Researcher: A tryptophan on one of the target's helices lies against the nanobody's CDR3 loop. The target is a T6SS immunity protein from Mesorhizobium, containing a Tdi1 domain.

Target sequence: MLQIAMPCEEIDCSGLFDAWVWRIPATHSPLMIGHFGDTVFGAPDGSHWLLSILDGDYQLIARSPADFNLLNKNPQNMDDWFCWNWAAMAFENGIVPKEGQCLGWKIAPALGGRIGIEEIMIYPRRAYLSIQGQLLRQVNQA

Starting nanobody: QVQLQESGGGLVQAGGSLRLSCAASGNTFSLRIMGWYRQAPGKEREFVAAIRIDGNAYYADSVKGRFTISRDNAKNTVYLQMNSLKPEDTAVYYCASARYPYWGQGTQVTVSS

Folding the sequences together gives this model.
Amino acid sequence: MLQIAMPCEEIDCSGLFDAWVWRIPATHSPLMIGHFGDTVFGAPDGSHWLLSILDGDYQLIARSPADFNLLNKNPQNMDDWFCWNWAAMAFENGIVPKEGQCLGWKIAPALGGRIGIEEIMIYPRRAYLSIQGQLLRQVNQA
Amino acid sequence: QVQLQESGGGLVQAGGSLRLSCAASGNTFSLRIMGWYRQAPGKEREFVAAIRIDGNAYYADSVKGRFTISRDNAKNTVYLQMNSLKPEDTAVYYCASARYPYWGQGTQVTVSS
């Protein structure tokens, strides 16, 4: 059974979010990462935050670890947080990333890219997150 | 789960205007980037316009200056104001969410010369 998201302790996340420092506070730590790179971070106060690779937003999703544990038991939240509906469709079409890889878009929909299964590609994870972080900084600051 | 319902299509003469609506329901996170796509008979579905939850909008070159996308976040509704319509704009128009891979039923726009 494919996981909706992977614990960051099971992958090497060092340096993975270097292009996202304009968005993510330095004291926040990545906890879970989806197949498109969407990542739940933990803050020192126990709050949980979601980085969206698609649109560059960074949103509070839970105020405490207890709240997060309740919310992540709802499959719809997990699906929405980690773009699982697209990932599942990609997997059904044989688009399956290997270790060190992720799913990504040819052209970000936030920049007018087409939406469709034919627009989803496999990328080296570190390269994709770096490029998206640089690109979305400009979009979110313009 | 996201549900999308398009409306506002119809028959209009070239040079005319139409306003499309997309009533959306679902998790607010899934509705943060919404867009309009269109598909003419025998052609691929193509991008028309997209709008972020903060109102920032993007357009295909073929519609820029003629179409305006907007959204009412209180109503979870996205609009496409289409002015100066051309026969080339004839298509079924679809509302879409960037985070959800399913399309609505679409609404037919037919522009006669």

How should I read this interface?

Modeller: That tryptophan is target W86. Every structure and binding effect here comes from computational prediction, not measurement. Numbering is sequential along each chain, without an antibody scheme. Swaps are always in the binder, and the residues they touch are the target's.

Researcher: Take R99I/P101L in CDR3. R99 forms a salt bridge with D38 and hydrogen-bonds to S52 and the D80 and W81 backbone. P101 rests on N85, W86 and M89. Does the modelled complex tighten or loosen?

Modeller: It loosens, and no reliable pose emerges. Isoleucine cannot reproduce arginine's polar network, though either swap could be responsible.

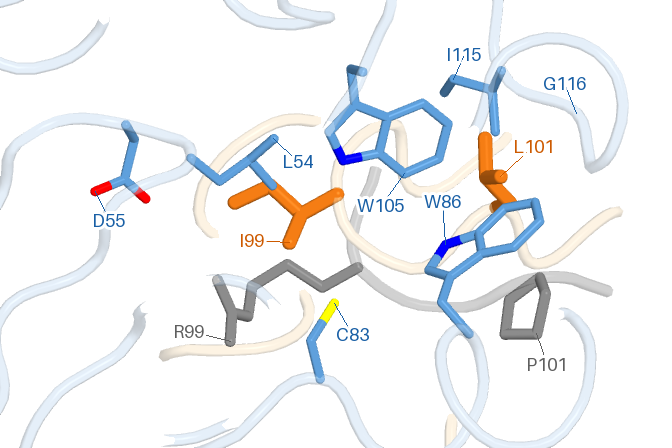
R99I/P101L overlaid on the earlier pose near target L54, C83 and W86, with old side chains gray, new ones orange and target residues blue. Only one of the repeated predictions is pictured each time, with dashes for its possible hydrogen bonds; only those that persist from model to model count as bonds in the text.

Researcher: In Y58G/Y100L, CDR2's Y58 lies against A110 and L111, while CDR3's Y100 grazes N85 and W86. Is this candidate predicted to hold on as well?

Modeller: No, less well, and its placement is uncertain. Glycine removes a side chain and adds flexibility, which may matter.

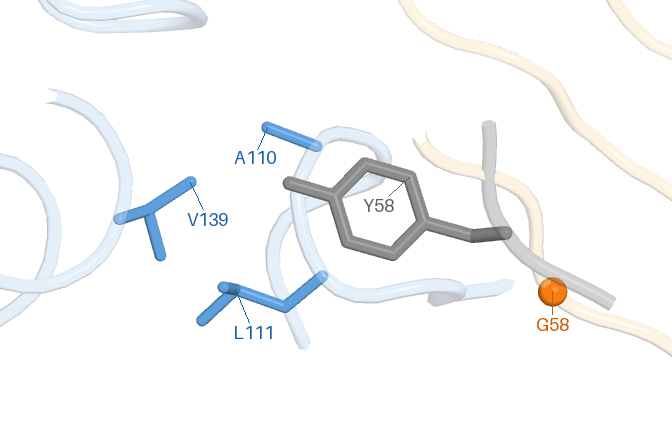
Y58G beside target A110, L111 and V139.

Researcher: Next is I33L/Y58N. I33, in CDR1, contacts L54, D55 and A110, and Y58 covers A110 and L111. Is the prediction better, worse or a tie?

Modeller: Better, so this becomes the running best. L33 trades D55 for P109, while N58 only brushes its neighbours. Leucine's shape may suit this nonpolar patch, but the swaps share the credit.

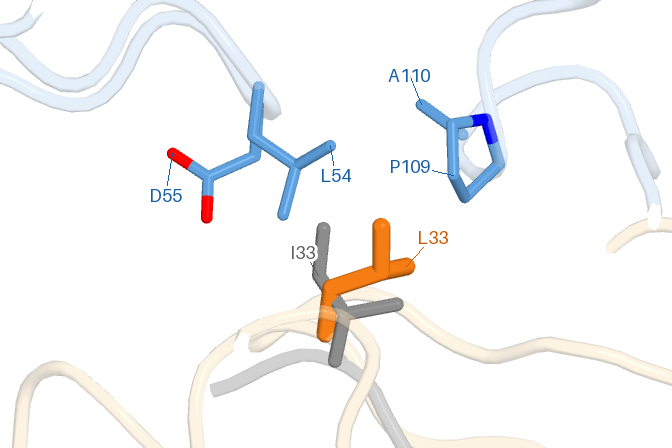
I33L among target L54, D55, P109 and A110.

Researcher: R99E/Y102F changes the arginine paired with D38 and a CDR3 tyrosine skimming N85 and M89. Tighter or looser in the model?

Modeller: Much looser, with no dependable pose. Glutamate would probably be repelled by the acidic D38.

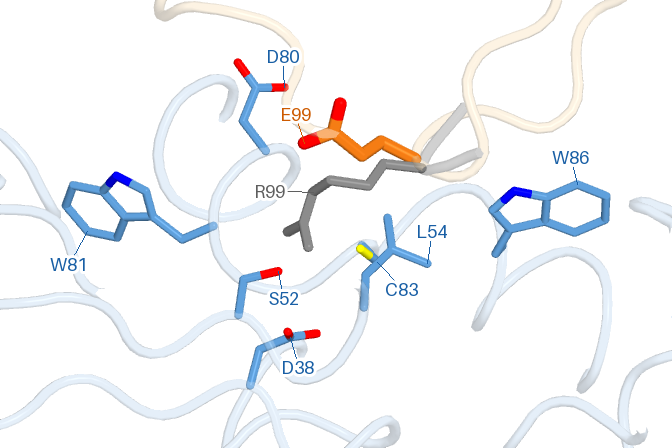
R99E near target D38, S52, D80 and W81.

Researcher: With A98Y/P101Y, CDR3's A98 has a backbone hydrogen bond to W86, and P101 sits on that same helix. Is the predicted grip as good?

Modeller: No, it is far weaker, and the arrangement is unresolved. Tyrosines may crowd a loop lying so close to the target.

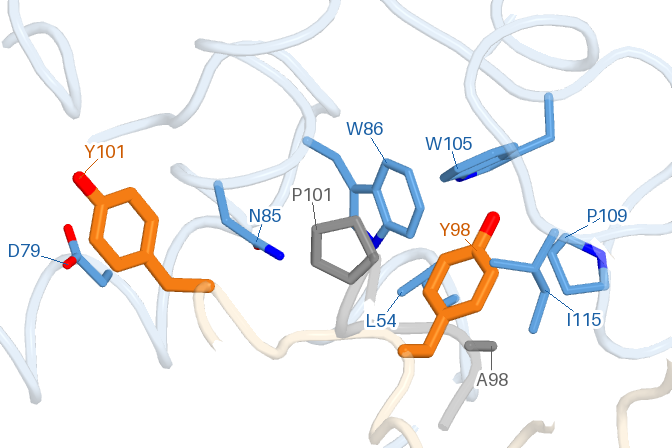
A98Y/P101Y near target L54, N85, W86 and P109.

Researcher: L33S/P101L replaces the leucine against L54, P109 and A110, and the proline against W86. How does the prediction rate it?

Modeller: Far worse, without a trustworthy pose. Serine offers less nonpolar surface, and losing proline may relax CDR3.

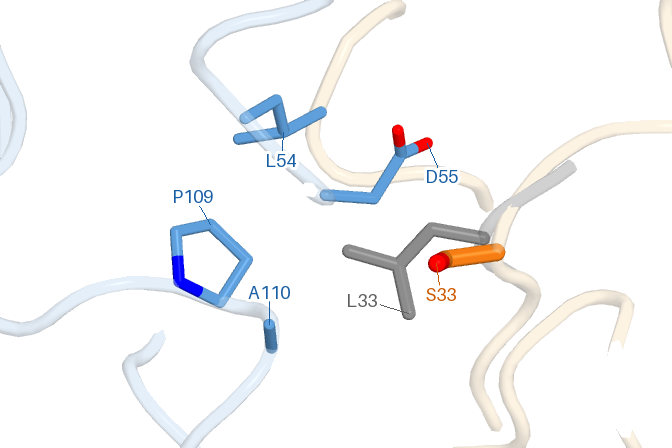
L33S overlaid on the earlier pose beside target L54, P109 and A110.

Researcher: In I53L/P101F, CDR2's I53 hardly reaches D57, while P101 meets N85, W86 and M89. Which way does predicted binding move?

Modeller: It weakens greatly, leaving the pose in doubt. I53 is peripheral, so I suspect the proline's loss.

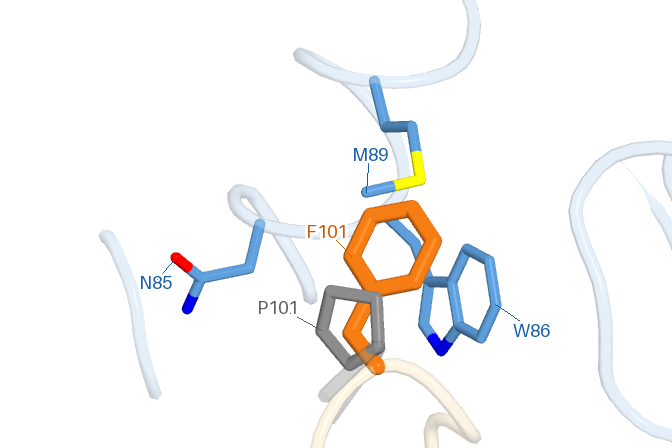
P101F overlaid on the earlier pose beside target N85, W86 and M89.

Researcher: P101F/Y102F changes that proline and the tyrosine lightly touching N85 and M89. Does the modelled hold survive?

Modeller: No, it is much poorer, with no convincing pose. Although phenylalanine is hydrophobic, it cannot constrain the backbone as proline does, which may explain this.

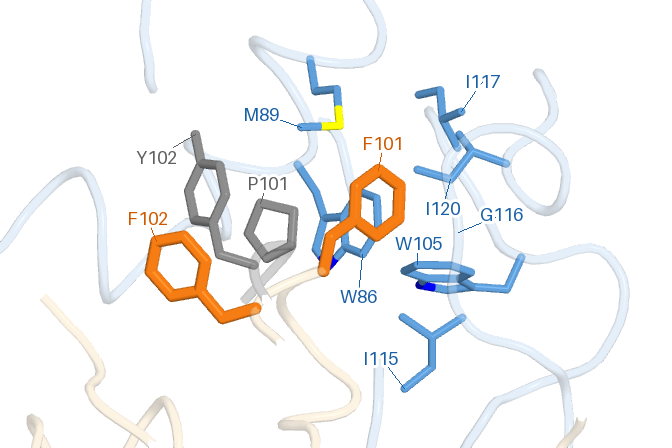
P101F/Y102F overlaid on the earlier pose near target W86, M89 and W105.

Researcher: S30N/L33F is all CDR1. S30 grazes D80, and L33 fits against L54, P109 and A110. Better, worse or tied, computationally?

Modeller: Worse. N30 settles against D80 and F33 keeps leucine's partners. Binder Y100 gains a hydrogen bond to D80 but leaves N85, and binder N27 leaves D80. These mixed changes don't clearly explain the decline.

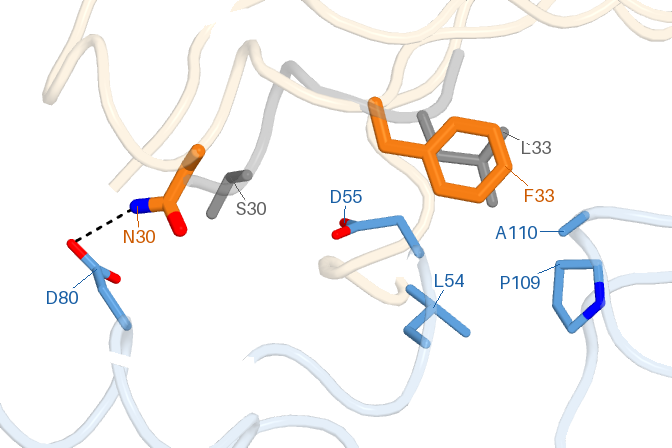
S30N/L33F near target L54, D80, P109 and A110.

Researcher: For Y100G/P101R, Y100 leans on N85, and P101 on N85, W86 and M89. Does the computed complex tighten?

Modeller: It loosens sharply and has no settled pose. Adding glycine while removing proline could leave CDR3 too floppy.

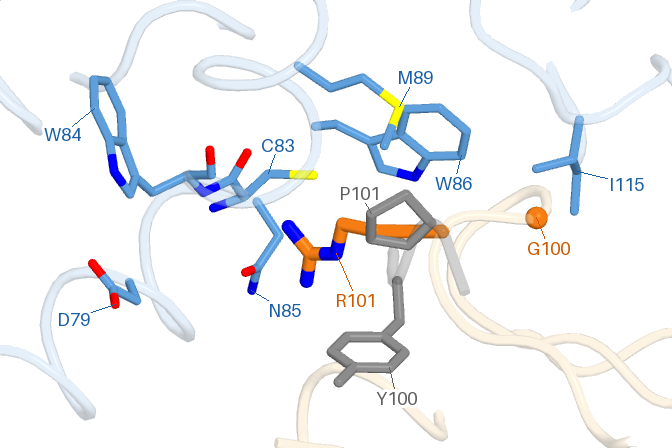
Y100G/P101R overlaid on the earlier pose near target N85, W86 and M89.

Researcher: N58I/P101V alters the asparagine brushing A110, L111 and G112, plus the proline on the helix. Is it expected to hold equally well?

Modeller: No, far less well, and it cannot be placed reliably. Valine is near proline's size, hinting that the ring matters, though N58I could contribute.

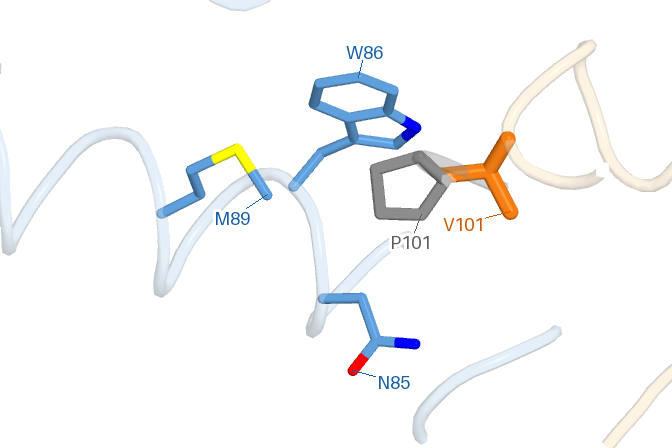
P101V beside target N85, W86 and M89.

Researcher: In R52L/Y100S, CDR2's R52 hydrogen-bonds to N140, and Y100 rests on N85. What is the predicted verdict?

Modeller: Far better, making it the running best. L52 only skims D55, V139 and N140, but S100 makes a backbone hydrogen bond to W86. Binder A98 gains contact with L54, and binder L33 with D55. Smaller side chains may let the loops seat closer, though neither swap is isolated.

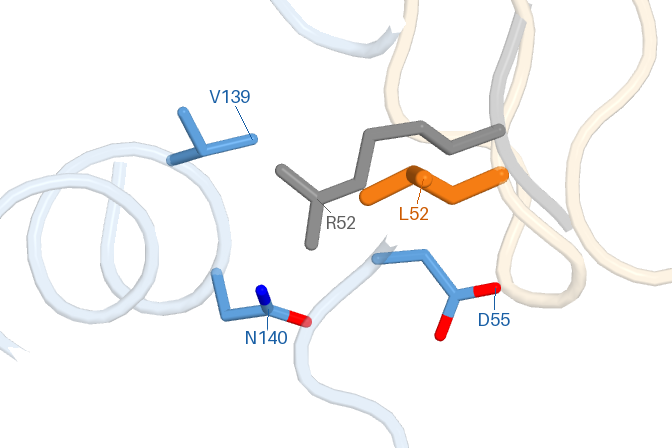
R52L near target D55, V139 and N140.

Researcher: Now L33F/P101S. L33 touches L54, D55, P109 and A110, and P101 still spans N85, W86 and M89. Does the model tighten or loosen?

Modeller: It loosens greatly. F33 loses L54, and S101 keeps only W86. Both surfaces are less well covered, a likely cause.

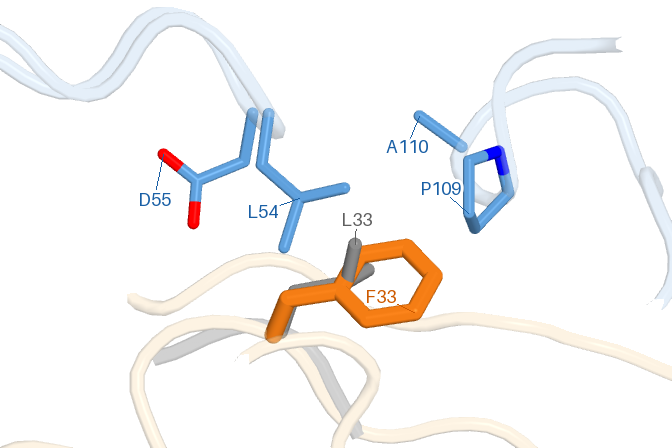
L33F beside target L54, D55, P109 and A110.

Researcher: L33S/A98S changes that leucine and the alanine nestled against L54, P109 and I115, its backbone bonded to W86. Is the predicted hold maintained?

Modeller: No, it weakens. Both serines hydrogen-bond to D55, but both lose L54, and binder S100 loses its bond to W86. The new polar bonds apparently don't repay the lost packing.

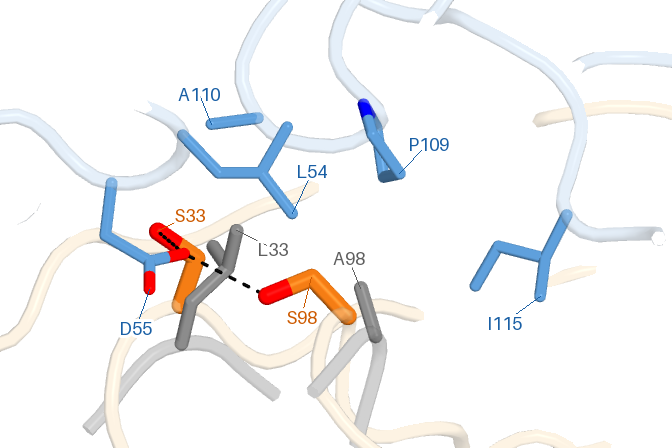
L33S/A98S among target L54, D55, P109, A110 and I115.

Researcher: In I53Y/S97G, I53 just reaches D57, and CDR3's S97 has no lasting target contact. Better, worse or a tie in the prediction?

Modeller: Better, and it becomes the running best. Neither new residue touches the target steadily, so contacts don't explain the gain. An effect on loop shape is possible.

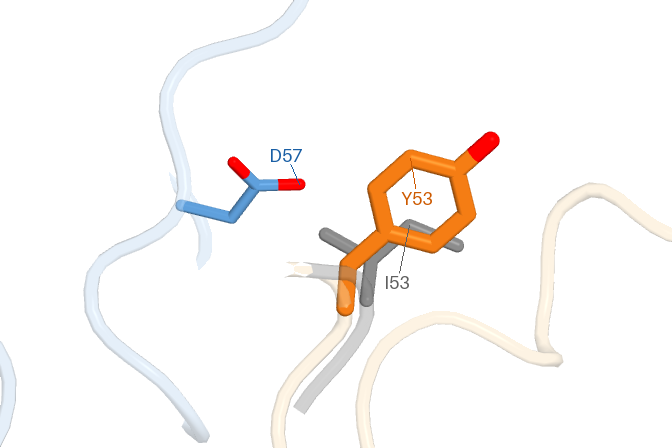
I53Y near target D57.

Researcher: Consider F29L/R99K. CDR1's F29 contacts L50, Q59, I61, D80 and W81, while R99 bonds to D38, S52 and the D80 and W81 backbone. Is the modelled complex tighter or looser?

Modeller: Looser. L29 retains only Q59. K99 keeps S52 and packs against L54 and C83, but loses the salt bridge and backbone bonds. Positive charge alone seems unable to replace arginine's branched tip, though the lost aromatic ring may also count.

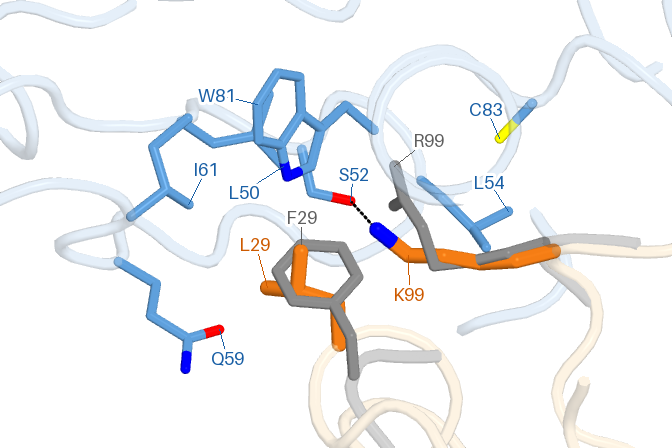
F29L/R99K near target L50, S52, Q59, I61 and W81.

Researcher: Which design comes out best overall?

Modeller: The one carrying I33L/R52L/I53Y/Y58N/S97G/Y100S. It is predicted to bind far better than the start, with a confidently modelled interface.

Final nanobody: QVQLQESGGGLVQAGGSLRLSCAASGNTFSLRLMGWYRQAPGKEREFVAAILYDGNANYADSVKGRFTISRDNAKNTVYLQMNSLKPEDTAVYYCAGARSPYWGQGTQVTVSS

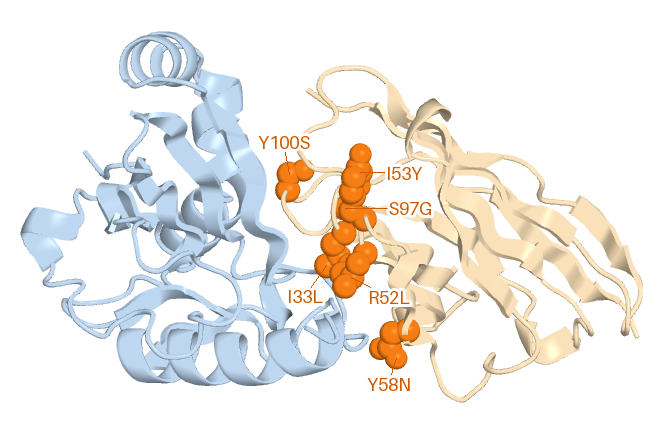
The final complex, with the target pale blue, the binder pale orange and side chains changed from the start as orange spheres.

Researcher: What does this target want from a binder?

Modeller: The predictions favor a CDR3 fitted closely to target W86, with backbone hydrogen bonds from binder A98 and S100, and binder P101 against the helix. Binder R99 supplies the polar network around target D38 and S52. Every candidate replacing R99 or P101 fares worse, although always alongside another swap.

They also favor nonpolar packing: aromatic F29 on target L50, I61 and W81, and L33 with a small A98 on target L54 and P109. Around these, binder N58 hydrogen-bonds to the backbone of target A110 and L111, while binder R32 and E44 pair with target D57 and R114.

The combinations to avoid, on these predictions, remove the proline, put an acid opposite target D38, add bulk at binder position 98, or exchange nonpolar packing for serines.